Interviewer: What surface of the target does this binder cover?

Designer: A helical face of the CRISPR system Cms protein Csm2, where aromatic rings, methionine and small alanines lie among charged side chains.

Interviewer: Here is the target: MSNGGLPKIVFWADEKAEMINPDLFSTVAEAWAKKIKEVGKIAKDKNKISQIRKFYDEVLLFSDRVKNEDQFKKMLPYLKMLNAKAAYADGRNHITKEFKDFIQDCVSLVNTKKDFDIFVKFFEAFMGFYRYYDELFDRRMRR

And here is the starting minibinder, 63 residues long: MTEKERKAEEFLERFDESMKRWARGEIDEPVPTETIKEVLRSFIEMTTDEEQRREYKSLLEAA

A model of the two together, with the target as the first chain:
């Protein structure tokens, strides 16, 4: 499997009813965070939290300024530049394919302001789990 | 680092700084169109992956 058994990223359980996937901020976020951290360690310490945070911080910049659907549609091309940056970072061996896939999969699901709001929260949940696993591995290496 | 990699990093730094200035309300647009084009042209020149190149070209045409 190209995704290594990772759960599919799906934002909506029922978009019409505005029902978010109940596993998104828990099981899905954690599985991706754990896998991305693990493969990064195996690949001679790729996916450093500083590299991952650059992408998250950019998403937060959009979140701070984009408050409605009109603003979102004007900014959507700049959000899609995350795909280009992820592919570049992968080509520079800063990140692994798994994190590139994470970014590309998420961005492909963001078509409305509501989608973007879920993406911001999902990425936040991902970062929480990623920080946990990074600290766990970092604590062991500090010995 | 090759010269192509250095230029790509310079354009990315300009991109990133523009985004920060926009978020602070210092400028009205996130990134100048020319900076976007420079980043994408640099990526197109550097990549050996044809699928990636097609994706970059698609984004460049949209800019």

What are your answers based on?

Designer: Every structure and outcome is computed rather than measured, with each effect reflecting how a predicted interface is rated. Each trial alters the best design so far.

Interviewer: Start with L40V in the binder's second helix, where leucine touches the target's M81. Is predicted binding better, worse or the same?

Designer: Worse. Valine still meets M81, but being shorter, it probably fills the space less well. Leucine stays.

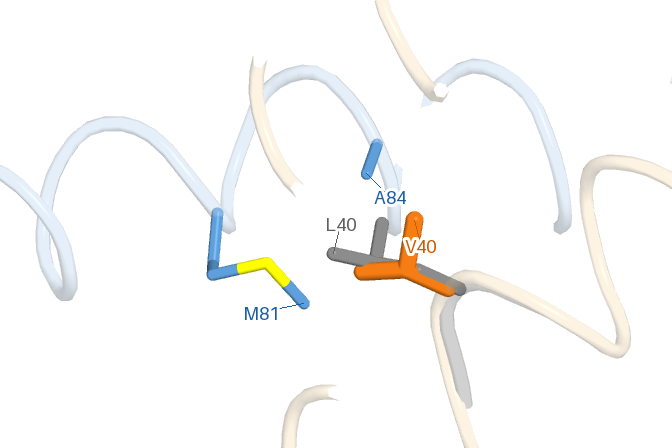
L40V beside target M81 and A84, with the old side chain gray, the new one orange and target residues blue. Throughout, dashed lines are the polar contacts of just the one model drawn; only those that persist from model to model count as bonds in the text.

Interviewer: F15Y changes a first-helix ring lying against target M81 and K85. Is the variant expected to bind less or more avidly?

Designer: Far more avidly, so it becomes the best design so far. Tyrosine keeps M81 but leaves K85. Elsewhere, binder V31 gains a backbone hydrogen bond to target Y78, and binder M19 loses target L61. The added hydroxyl may favor a slightly different seating, though it has no evident bonding partner on the target.

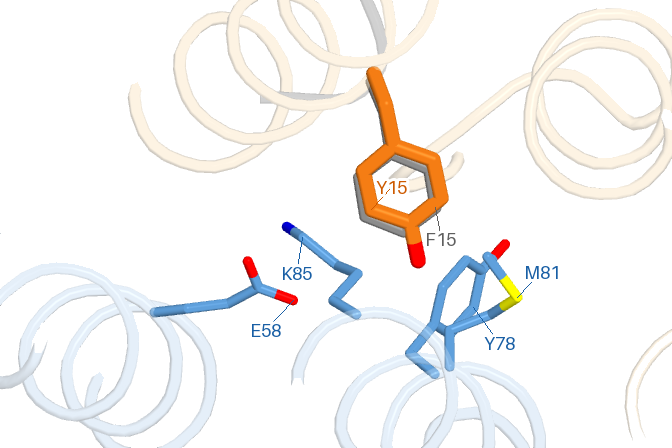
F15Y with target E58, Y78, M81 and K85.

Interviewer: In the binder's third helix, Y56 touches target A84 and A87 and hydrogen-bonds to the target backbone at A84 and Y88. Is Y56L good or bad for predicted binding?

Designer: Neither, so tyrosine stays. Leucine keeps only A84, but new contacts may compensate: binder Q52 hydrogen-bonds to target D90, while binder L59 and Y15 reach target A84 and K85, respectively.

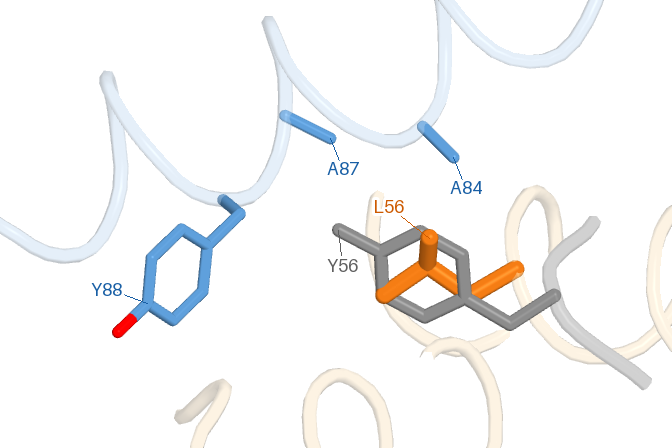
Y56L with target A84, A87 and Y88.

Interviewer: The binder's A8, in the first helix, sits against target Y88. True or false: A8F strengthens predicted binding.

Designer: False; it gets far weaker. Phenylalanine still touches Y88, but binder E5 loses its close fit against target R92, and binder Y56 its bond to Y88's backbone. The bulky ring probably nudges the surfaces apart.

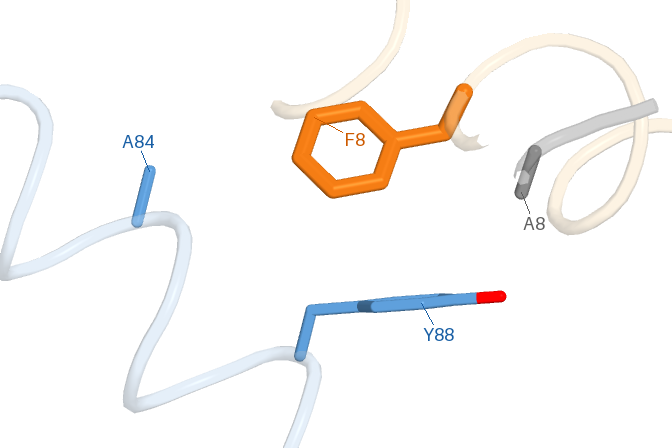
A8F with target A84 and Y88.

Interviewer: F43Y alters a second-helix ring that contacts target A84, K85 and Y88. Would it outcompete the best design so far?

Designer: No, it is predicted to lose by a wide margin. Tyrosine retains A84 and Y88 but loses K85. Its hydroxyl may be hard to accommodate, since burying a polar group without a partner is costly.

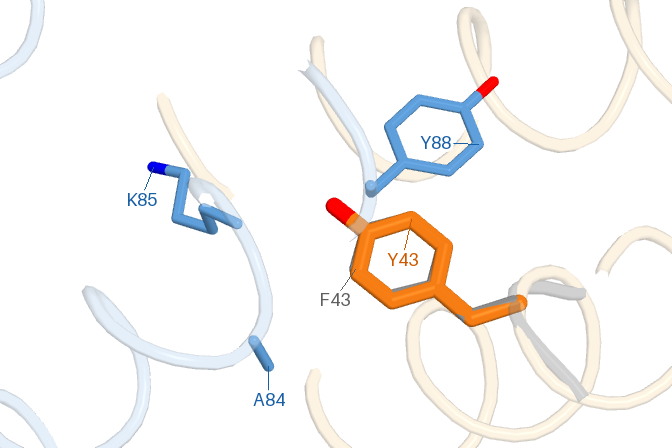
F43Y with target A84, K85 and Y88.

Interviewer: In that same binder helix, I36 touches target Y78 and M81, while V39 only grazes M81. Is I36W+V39W predicted to be better, worse or the same?

Designer: Far worse. Both tryptophans contact M81, and binder W36 also meets target P77 and Y78. The extra bulk may strain the fit, but neither replacement can be blamed individually.

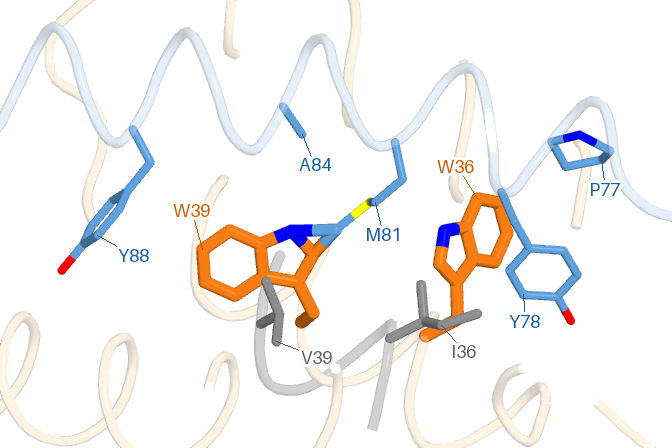
I36W+V39W with target P77, Y78, M81, A84 and Y88.

Interviewer: Return to binder F43, against target A84, K85 and Y88. Is F43I expected to bind less or more avidly?

Designer: Less avidly. Isoleucine loses K85, as tyrosine did. Binder V39 gains target M81, but binder Q52 loses target A87 and binder Y56 its bond to Y88's backbone. Together, the two replacements suggest that this site prefers a flat, wholly nonpolar ring.

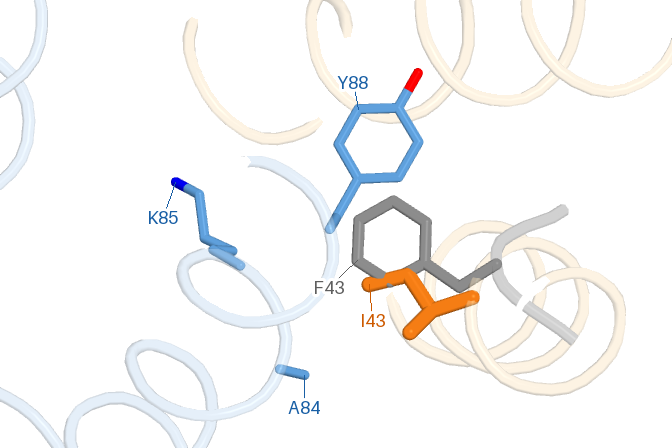
F43I with target A84, K85 and Y88.

Interviewer: The binder's E9, in the first helix, hydrogen-bonds to target Y88 and forms a salt bridge with target R92. Good or bad for binding: E9L?

Designer: Bad, in the prediction. Leucine makes no consistent contact with the target. It has neither charge nor side-chain oxygens, so losing those polar links is the likely cost.

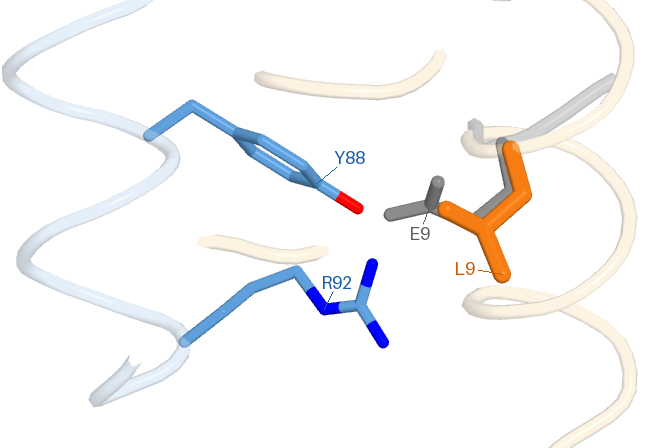
E9L with target Y88 and R92.

Interviewer: Farther along that helix, binder W22 rests against target F62 and R65, with a backbone hydrogen bond to R65. True or false: W22L strengthens binding.

Designer: False; predicted binding is much weaker. Leucine touches target R65 and M75 but loses F62 and the hydrogen bond, and other contacts shift. It probably cannot span this patch as tryptophan's broad ring does.

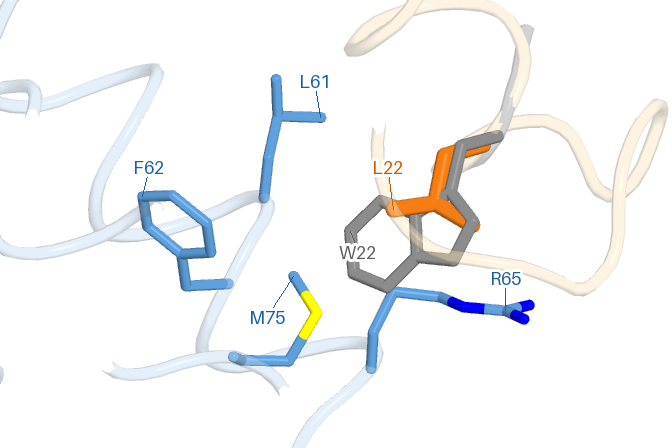
W22L with target L61, F62, R65 and M75.

Interviewer: E9P+M19L changes two first-helix residues: the glutamate bonded to target Y88 and R92, and a methionine touching target E58 and F62. Would it outcompete the best design so far?

Designer: No, it is expected to lose heavily. Leucine keeps methionine's partners, while proline merely brushes Y88 and loses both polar links. Proline also tends to disrupt helices, making it a plausible culprit, though this trial doesn't isolate it.

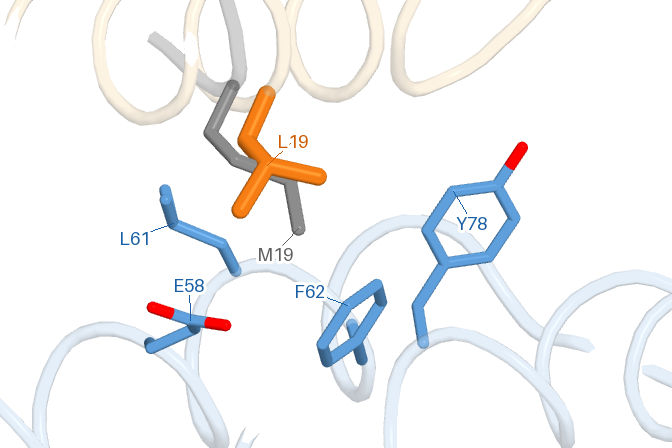
M19L with target E58, L61, F62 and Y78.

Interviewer: The binder's P30 lies in a loop, touching target Y78. Is P30I better, worse or the same?

Designer: Worse, as modelled. Isoleucine also touches Y78, so the contacts don't explain it. Proline's rigidity may help hold the loop's shape.

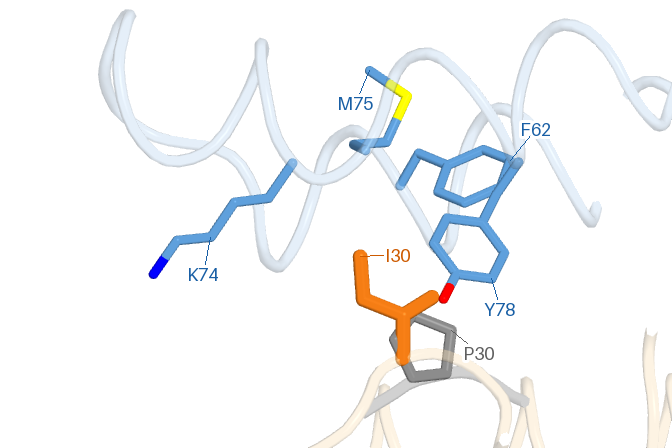
P30I with target F62, K74, M75 and Y78.

Interviewer: L12K replaces a first-helix leucine nestled against target K85 and Y88. Does the variant bind less or more avidly?

Designer: Far less avidly, by prediction. Lysine keeps Y88 but loses K85, and binder E5 no longer lies snugly against target R92. A positive charge probably suits this spot poorly, given the nonpolar contact it replaces and the positive K85 nearby.

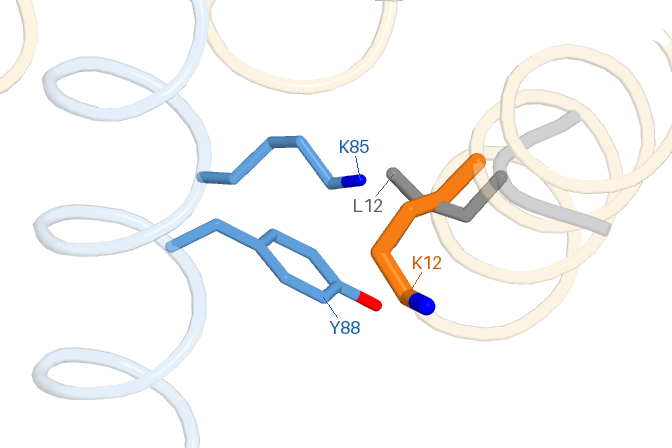
L12K with target K85 and Y88.

Interviewer: In the binder's first helix, E5 touches target R92 and forms a salt bridge with it, while M19 meets target E58 and F62. Good or bad: E5V+M19K?

Designer: Bad for predicted binding. Valine still touches R92, but the salt bridges from binder positions 5 and 9 both disappear. Lysine keeps methionine's partners and forms a salt bridge with E58, yet sits near the target's positive K85. Either replacement could be responsible.

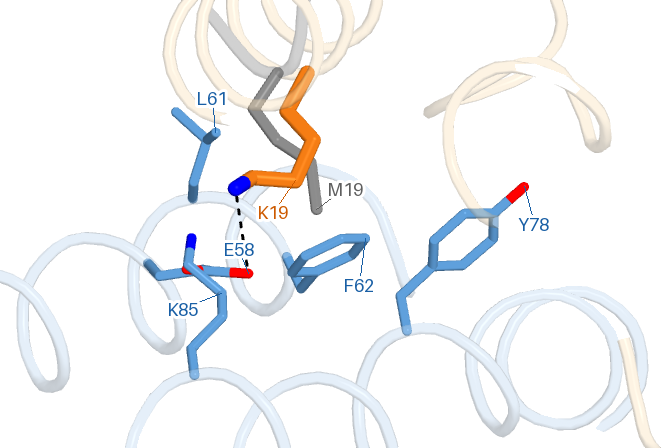
M19K with target E58, L61, F62, Y78 and K85.

Interviewer: Take binder E9 again, bonded to target Y88 and R92, and binder M19, against target E58 and F62. True or false: E9D+M19I strengthens binding.

Designer: True, predicted binding improves, and both replacements join F15Y in the best design so far. Aspartate preserves the hydrogen bond and salt bridge, while isoleucine touches only F62. These less flexible side chains may give up less freedom on binding, but the credit belongs to the pair.

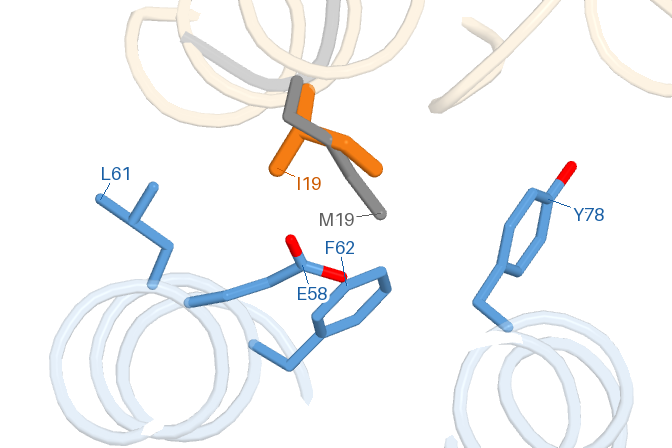
M19I with target E58, L61, F62 and Y78.

Interviewer: Binder W22 still contacts target F62 and R65, with its backbone bond to R65. Would W22M outcompete the best design so far?

Designer: No, it is predicted to fall far behind. Methionine touches target F62 and Y78 but loses R65. Binder P30 loses both F62 and Y78, and binder I36 loses Y78. As with leucine, a smaller side chain seems unable to stand in for the ring.

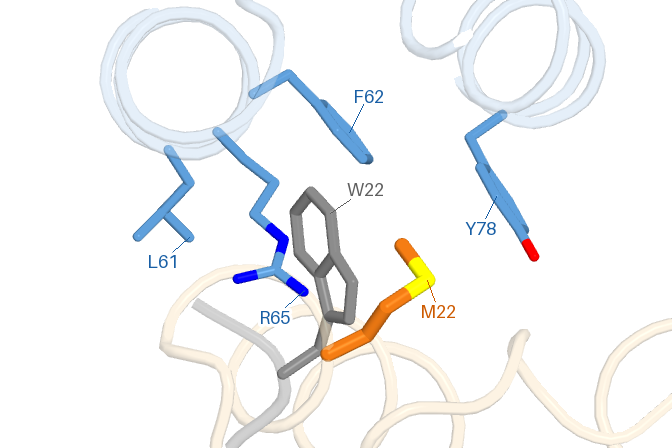
W22M with target L61, F62, R65 and Y78.

Interviewer: Next door in the binder, A23 touches target L61. Is A23L better, worse or the same?

Designer: Far worse, in the prediction. Leucine reaches target L61, F62 and R65, but binder I19 loses F62, and binder W22 no longer rests against F62 or R65. Despite gains elsewhere, the larger residue appears to displace its neighbors.

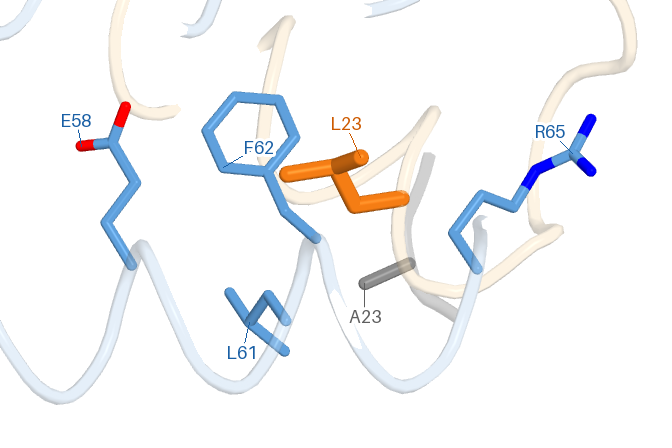
A23L with target E58, L61, F62 and R65.

Interviewer: Q52H replaces a third-helix glutamine touching target A87. Is it expected to bind less or more avidly?

Designer: More avidly, and it is kept. Histidine contacts target A87, D90 and K100, hydrogen-bonding to D90 and A87's backbone. Binder L59 also gains target K80. The polar ring probably suits this edge because it supplies both contact surface and hydrogen bonds.

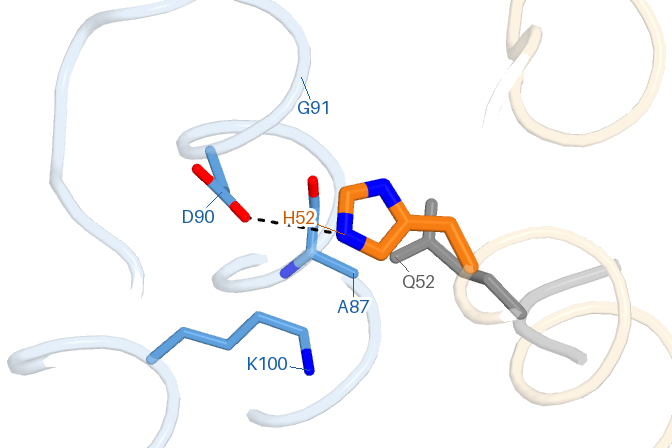
Q52H with target A87, D90, G91 and K100.

Interviewer: Which design comes out best overall?

Designer: F15Y+E9D+M19I+Q52H, which is predicted to bind far better than the start and has a confidently modelled interface. Its sequence is: MTEKERKADEFLERYDESIKRWARGEIDEPVPTETIKEVLRSFIEMTTDEEHRREYKSLLEAA

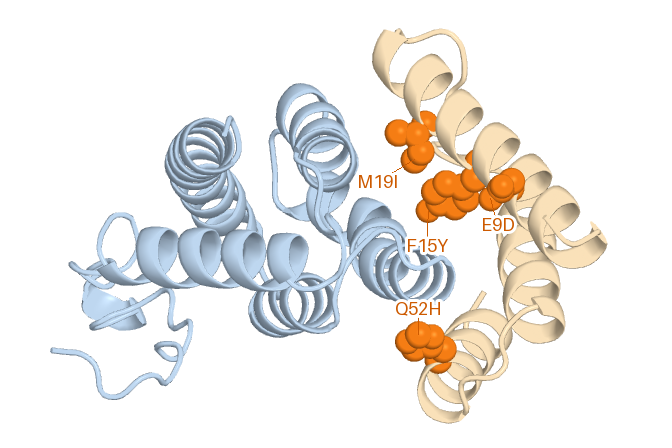
The whole final complex, with the target pale blue, the binder pale orange and side chains that differ from the start as orange spheres.

Interviewer: So what does this target want from a binder?

Designer: The predictions favor a closely fitted, largely nonpolar center with polar edges. Around target A84, K85 and Y88, that means a small residue at binder position 8, leucine at 12 and phenylalanine at 43. Against target M81, they favor tyrosine at binder position 15, alongside I36 and L40. Target F62 and R65 suit the binder's broad W22, with a small A23 beside it and P30 in the loop.

At the edges, they favor an acid at binder position 9 for target Y88 and R92, best as aspartate paired with isoleucine at 19, and histidine at binder position 52 for target A87 and D90. Binder position 56 tolerates leucine without gain.

They disfavor bulk at binder positions 8 and 23, paired tryptophans at 36 and 39, positive charge at 12, loss of the acid at 9, and smaller side chains at 22, 40 or 43. Added contacts seem to help only when the surrounding fit survives.